# Nanobody variants against a Streptomycetaceae anti-sigma factor antagonist

Target: MAPLAVEVRRTPSNAAVCTLSGDLDIETLEPAREALDHLLAQRPPALVVDLGRVDFCDSSGLNLLLQTRMAAAEADLPFHLAALSGPVRHLLELTGAKAVFTIHDTVDAALPADR

Starting nanobody binder, numbered sequentially: QVQLQESGGGLVAAGGSLRLSCAASGNILSISSVGWYRQAPGKERELVASITRGGSTRYADSVKGRFTISRDNAKNTVYLAMASLKPEDTAVYYCAAYVWRTVSPPYGTSVLNTYWGQGTQVTVSS

A model of the two together, with the target as the first chain:
Amino acid sequence: MAPLAVEVRRTPSNAAVCTLSGDLDIETLEPAREALDHLLAQRPPALVVDLGRVDFCDSSGLNLLLQTRMAAAEADLPFHLAALSGPVRHLLELTGAKAVFTIHDTVDAALPADR
Amino acid sequence: QVQLQESGGGLVAAGGSLRLSCAASGNILSISSVGWYRQAPGKERELVASITRGGSTRYADSVKGRFTISRDNAKNTVYLAMASLKPEDTAVYYCAAYVWRTVSPPYGTSVLNTYWGQGTQVTVSS
């Protein structure tokens, strides 16, 4: 089982970008949940999840993304997915969940107009 | 960096109680939150409860109402009080500390590191 690396940064416009690398599954999901909850509590103008380095994602990983989307919506916080890796794209398409997320080809495309 | 030591595990009859302790040392001011996890044989490790630096708590549905997480800042120790124990609570219990580390300049990027204790066995007999 590959570990999950979690990185966060704030952009010049103060948007939060969370980058997940590795496997996003039931055994690795809690660092991701901790990071996403941490960022939501800061109430940034936008939260972007960079999924380009996610090698594997199962239903528990998808559920975390759905839960985060709902929490962001309740906080009136724009929530974006960006740079979907092949495995994540396939899972979203297979489950029909792609339609409920705002998805961008790149992290830069997910950020507010250039600052 | 951060070191964690669990204690308080053991054998207990169903319906009984135990209190686990997680003593933290090292760079403890960097800890964002502490969680208790458990792993039963053949199963995935799961979060049981967590407590943030500000005192907010979270519990797994399977333990809500029976387990209580708390902390003693003077002792740098986080506790898991377990009541109404059931055989399905049998597992190795681990504490984990989540620590944000800023990657070196010029970036303000932070990485989330997790530090684990060695684990303590809890066995609940029927």

All structures and binding effects here are model predictions, and experiments might show otherwise.

## Tyr98→Arg/Gly108→Asn

This variant probably binds more strongly than the starting design. In CDR3, Tyr98 only grazes the target's helical Glu30, Pro31 and Glu34, whereas Arg98 packs against all three. A flexible, positive side chain plausibly suits this acidic patch, though Asn108, brushing target Val8 and Arg9, may contribute. The variant becomes the template, the best design so far, on which further changes are made.

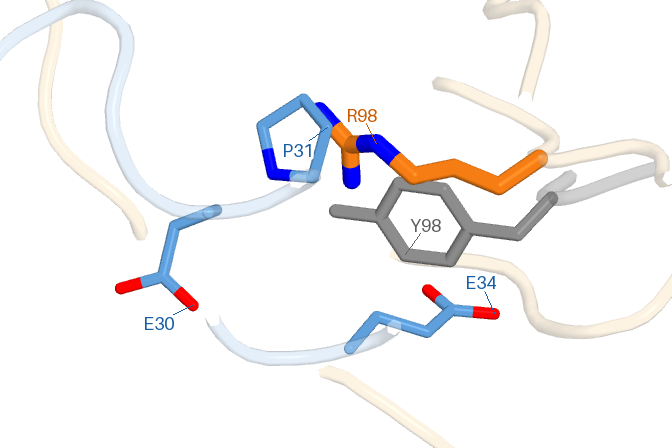
Tyr98→Arg beside Glu30, Pro31 and Glu34, with the old side chain gray, the new one orange and target residues blue. The close-ups each come from a single predicted structure, whose polar contacts are dashed; the text goes by what most predictions agree on, which may be fewer bonds.

## Ser32→Thr/Ser110→Asn/Thr114→Leu

As a result of these changes, much predicted affinity is lost. In the template, CDR1's Ser32 hydrogen-bonds to target Glu34, Ser110 pairs backbones with target Val8, and Thr114 skims target Pro31. The variant has no reliable bound structure, leaving the cause unresolved.

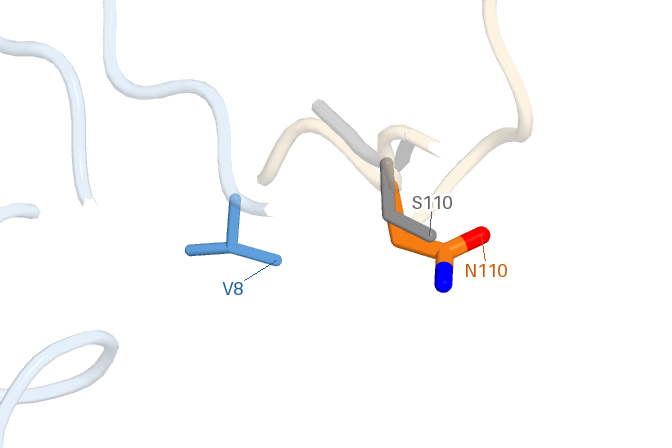
Ser110→Asn near target Val8, overlaid on the template's pose.

## Arg58→Glu/Tyr107→Asn/Ser110→Asp

There is reason to expect that this combination makes binding much weaker. CDR2's Arg58 packs against target Arg33 despite their shared charge. Glu58 loses that packing and sits near target Glu30, suggesting repulsion. Asp110 keeps the backbone bond to target Val8 and adds packing, while position 107 remains peripheral.

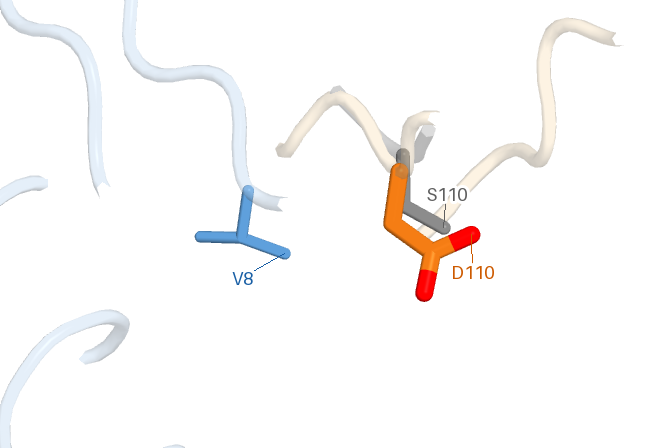
Ser110→Asp beside target Val8.

## Ser33→Tyr

Against the template, Ser33→Tyr is predicted to leave the nanobody a far poorer binder. Ser33 hydrogen-bonds to target Glu34, and no dependable pose emerges with tyrosine. The bulky ring probably cannot fit where the small hydroxyl side chain does.

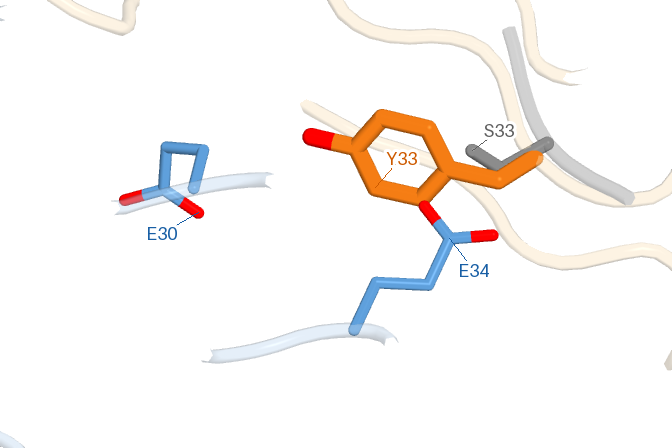
Ser33→Tyr near target Glu30 and Glu34, overlaid on the template's pose.

## Arg58→Trp/Ser110→Lys

This pair weakens predicted binding. Trp58 makes no lasting contact to replace arginine's packing on target Arg33, while Lys110 preserves the backbone bond to target Val8. Position 58 is thus the likelier cause, although neither change is tested alone.

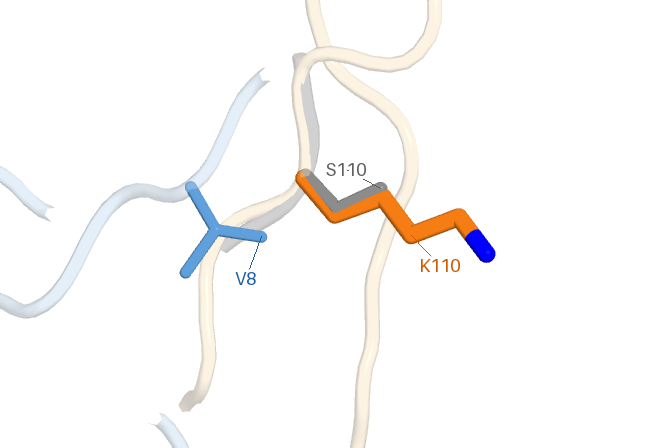
Ser110→Lys beside target Val8.

## Ser33→Gly/Asn108→Tyr

The computed outcome is a large loss of binding, with no trustworthy pose. Glycine removes the hydroxyl that bonds to target Glu34, and tyrosine adds bulk where Asn108 only brushes the target. Together with Ser33→Tyr, this suggests that position 33 needs a small hydrogen-bond donor, though Tyr108 may also cost something.

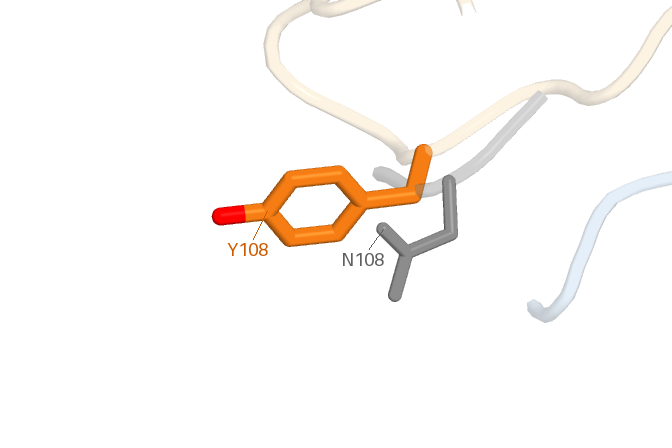
Asn108→Tyr, with no target residue close enough to draw.

## Arg58→Lys/Arg98→Trp/Ser110→Glu

This variant probably binds much less strongly. Lys58 forms a salt bridge with target Glu30 but loses the packing on target Arg33. Trp98 still packs on the helix and hydrogen-bonds to target Glu34, and Glu110 retains the backbone pairing. Elsewhere, binder Arg45 gains a salt bridge to target Glu27, while binder Ser32 loses its bond to Glu34. These mixed contacts explain little, but removing positive charge at 98 and adding negative charge at 110 may suit the acidic surface poorly.

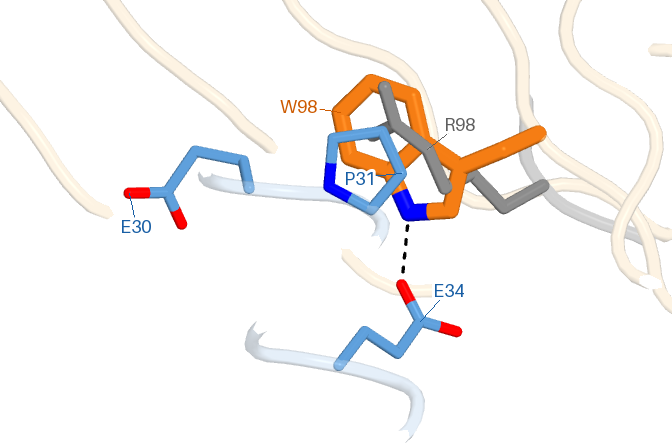
Arg98→Trp against target Glu30, Pro31 and Glu34.

## Arg58→Trp/Asn108→Phe/Thr109→Ala

With these changes, expected affinity falls sharply. The template's Arg58 rests on target Arg33, while Asn108 and Thr109 lightly touch the target strand around Val8. The variant cannot be placed with confidence, so the loss cannot be assigned to any one change.

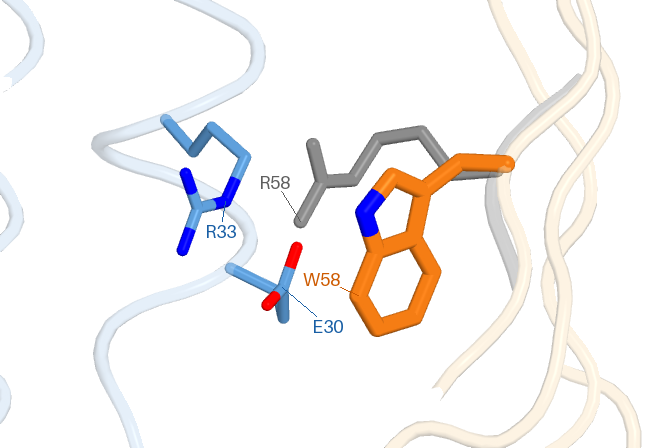
Arg58→Trp near target Glu30 and Arg33, overlaid on the template's pose.

## Pro106→Glu

There is reason to expect that Pro106→Glu makes binding stronger. Neither residue contacts the target steadily, but binder Asn108 now packs against target Arg10 and forms a backbone hydrogen bond with it. Removing proline's rigid ring may let CDR3 pair further along the strand, and the negative charge may complement the target's Arg9 and Arg10. This variant becomes the template.

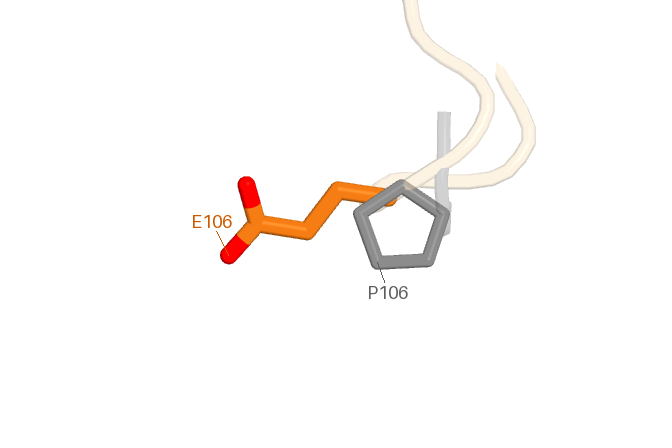
Pro106→Glu, with no target residue close enough to draw.

## Ser32→Leu/Thr109→Ile/Ser110→Tyr

Against the template, this trio is predicted to give a better binder. Leu32 trades serine's hydrogen bond to target Glu34 for packing on Glu34 and His38, while binder Arg98 now forms a salt bridge with that glutamate. Ile109 packs on target Glu7 and Arg9, as threonine did, and Tyr110 keeps the backbone bond to target Val8. Added nonpolar contact and the new ion pair could both help. All three changes enter the template.

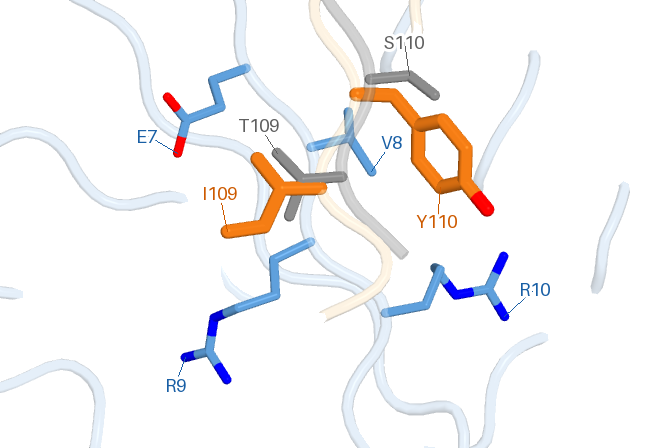
Thr109→Ile/Ser110→Tyr along target Glu7, Val8, Arg9 and Arg10.

## Leu112→Phe

Leu112→Phe greatly weakens modelled binding. Leu112 links both parts of the site, pairing backbones with target Val6 on the strand and packing on target Pro31 in the helix. Phenylalanine yields no reliable pose, perhaps because its ring is too large for the space between them.

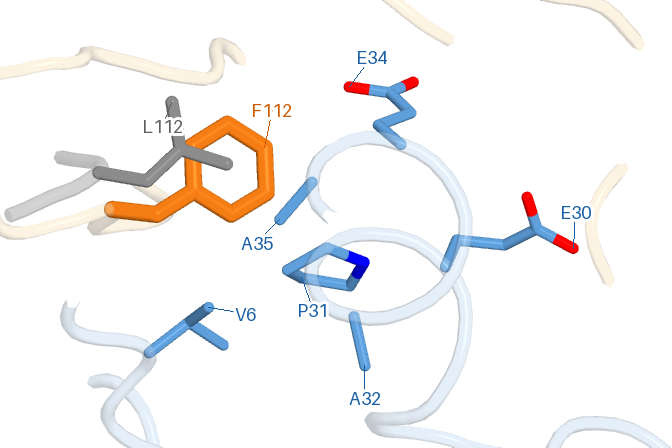
Leu112→Phe among target residues including Val6, Pro31, Glu34 and Ala35.

## Trp100→Ser/Val111→Thr

The predicted outcome is a severe loss of binding, with the binder's placement uncertain. Trp100 spans target Val8, Ala35 and His38, a surface serine is too small to cover. That seems the likelier cause, though threonine also adds polarity where Val111 packs on target Glu7.

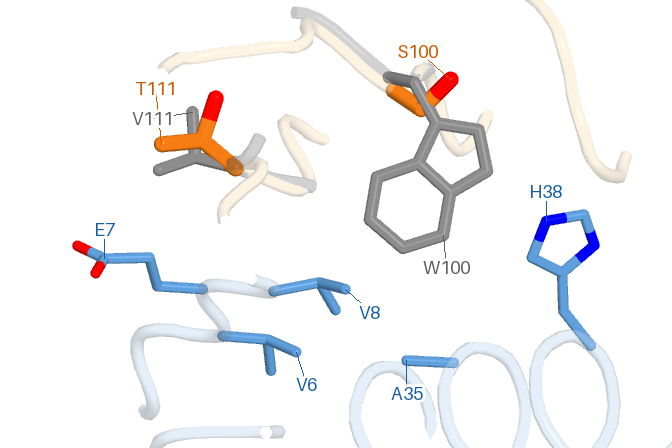
Trp100→Ser/Val111→Thr near target Glu7, Val8, Ala35 and His38, overlaid on the template's pose.

## Ile109→Pro/Tyr110→Arg

This variant probably binds far less strongly, and it has no dependable pose. Ile109 lies on target Glu7 and Arg9, and Tyr110 pairs with target Val8. Proline could distort this paired stretch of backbone, and arginine could be repelled by the strand's own arginines.

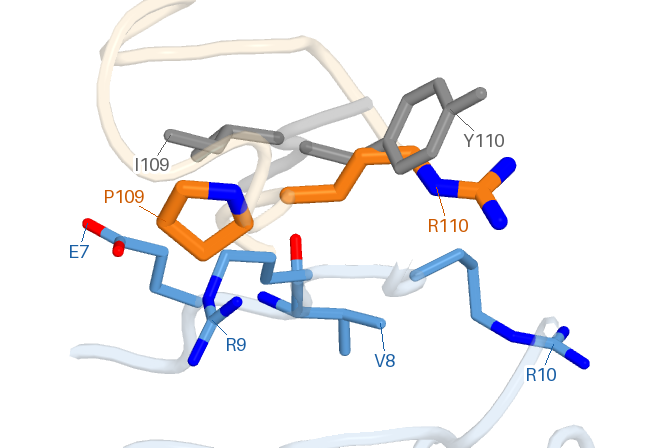
Ile109→Pro/Tyr110→Arg along target Glu7 to Arg10, overlaid on the template's pose.

## Arg98→Thr/Tyr110→Leu

As a result of this pair, computed affinity drops steeply and the bound arrangement becomes unclear. Short, neutral threonine cannot reproduce Arg98's salt bridge to target Glu34. Leucine could in principle keep Tyr110's backbone bond, so suspicion falls mainly on position 98.

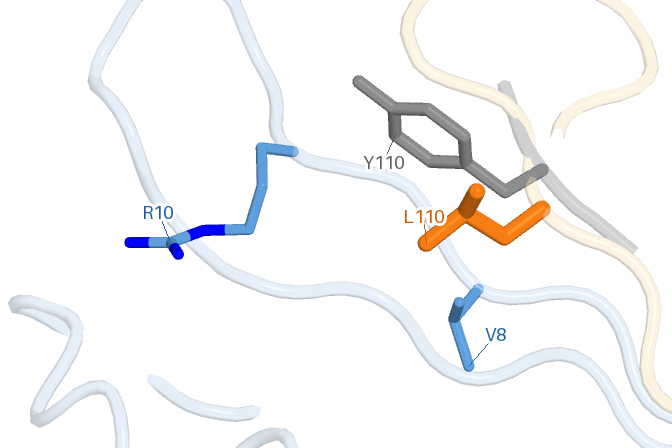
Tyr110→Leu near target Val8 and Arg10.

## Arg98→Val/Asn108→Trp/Val111→Ile

There is reason to expect much weaker binding from this variant, which lacks a credible pose. Valine again removes the charge that pairs with target Glu34. Larger side chains might also disturb the contacts of Asn108 with target Arg10 and Val111 with target Glu7.

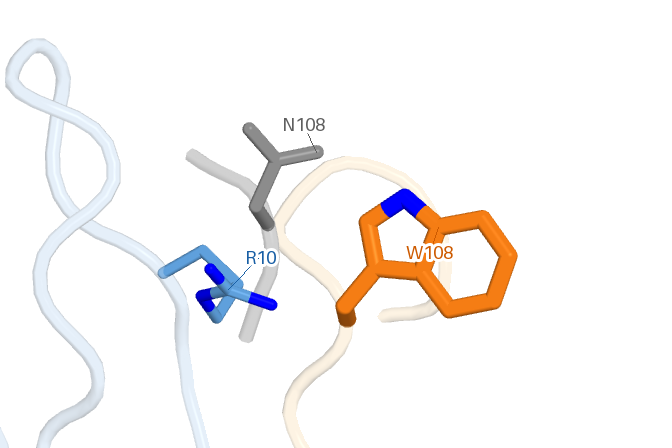
Asn108→Trp beside target Arg10.

## Leu112→Arg

Compared with the template, Leu112→Arg is predicted to make a much poorer binder. No reliable pose remains once a long, charged side chain replaces the leucine on target Pro31. Since phenylalanine also fares badly, this position appears to need both moderate size and nonpolar character.

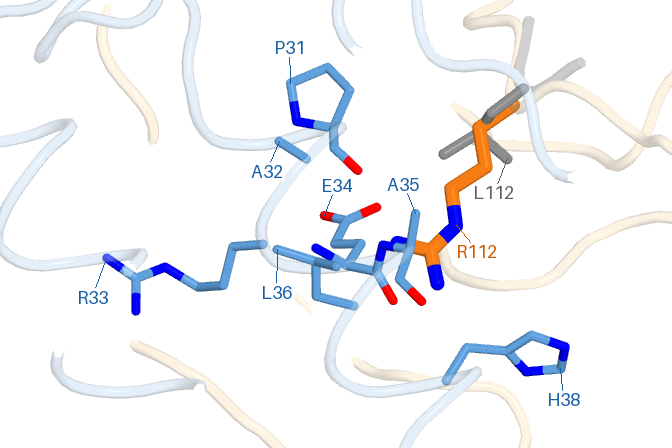
Leu112→Arg near target Pro31, Glu34 and Ala35, overlaid on the template's pose.

## Ser50→Tyr/Val111→Phe

These changes markedly weaken predicted binding. CDR2's Ser50 hardly reaches the target, whereas Tyr50 packs on target Arg33 and Glu34 and hydrogen-bonds to target Asp37. Phe111 packs on target Glu7, as valine did. However, binder Arg58 loses the salt bridge to target Glu30 that it has in the template, so the added bulk may displace a more valuable interaction.

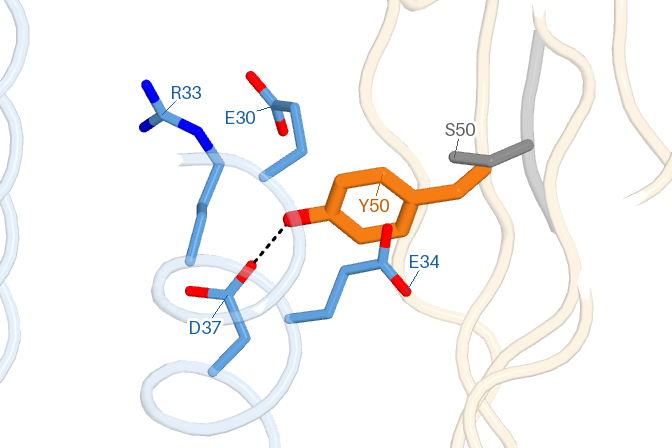
Ser50→Tyr among target Glu30, Arg33, Glu34 and Asp37.

## Leu32→Ser/Tyr110→Asn

The expected outcome is a large loss of binding. Ser32 regains its hydrogen bond to target Glu34 but gives up leucine's packing, and binder Arg98 loses its salt bridge to that residue. Asn110 retains the backbone bond to target Val8. Leucine may therefore help by leaving Glu34 available to Arg98, although losing the tyrosine could matter too.

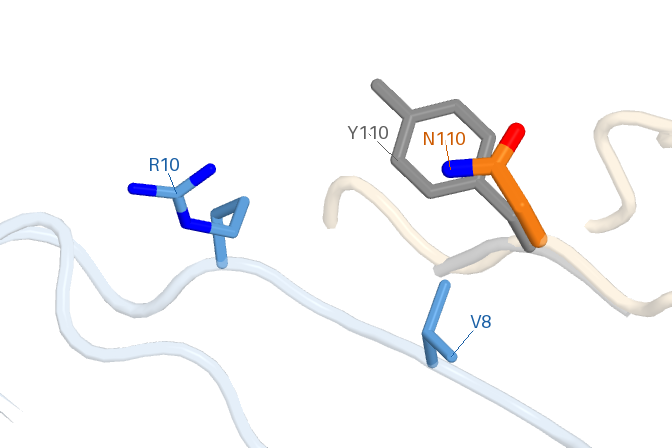
Tyr110→Asn near target Val8 and Arg10.

## What this target wants from a binder

The best design carries Ser32→Leu/Tyr98→Arg/Pro106→Glu/Gly108→Asn/Thr109→Ile/Ser110→Tyr. It is predicted to bind far better than the starting nanobody, with a confidently modelled interface.

Final sequence: QVQLQESGGGLVAAGGSLRLSCAASGNILSILSVGWYRQAPGKERELVASITRGGSTRYADSVKGRFTISRDNAKNTVYLAMASLKPEDTAVYYCAARVWRTVSPEYNIYVLNTYWGQGTQVTVSS

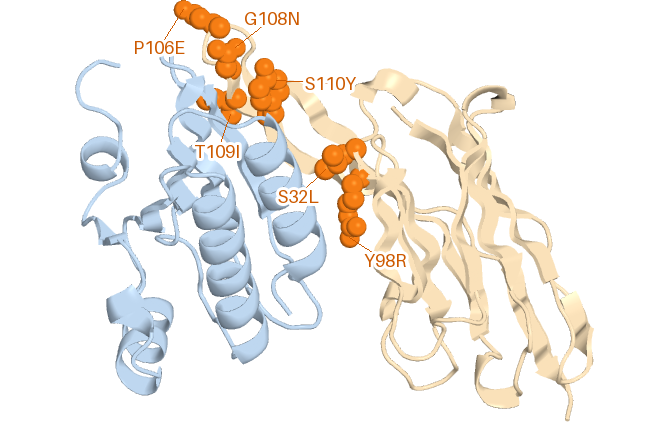
The final complex, with the target pale blue, the binder pale orange and side chains changed from the start as orange spheres.

The predictions favor a CDR3 that pairs with the target's strand, through backbone bonds from binder Asn108, Tyr110 and Leu112 to target Arg10, Val8 and Val6. Branched, nonpolar Ile109 and Val111 pack along that strand, and glutamate is preferred to proline at 106. Binder Trp100 supplies a large aromatic surface between strand and helix, and Leu112 a medium-sized aliphatic one.

On the helix, they favor binder Arg58 and Arg98 opposite target Glu30 and Glu34, a small hydrogen-bond donor at binder position 33, and leucine at 32 against target His38.

The clearest changes to avoid, each tested alone, are tyrosine at 33 and phenylalanine or arginine at 112. Combined changes also argue, less directly, against replacing either arginine, shrinking Trp100, putting proline at 109, or adding aromatic bulk at 50, 108 or 111.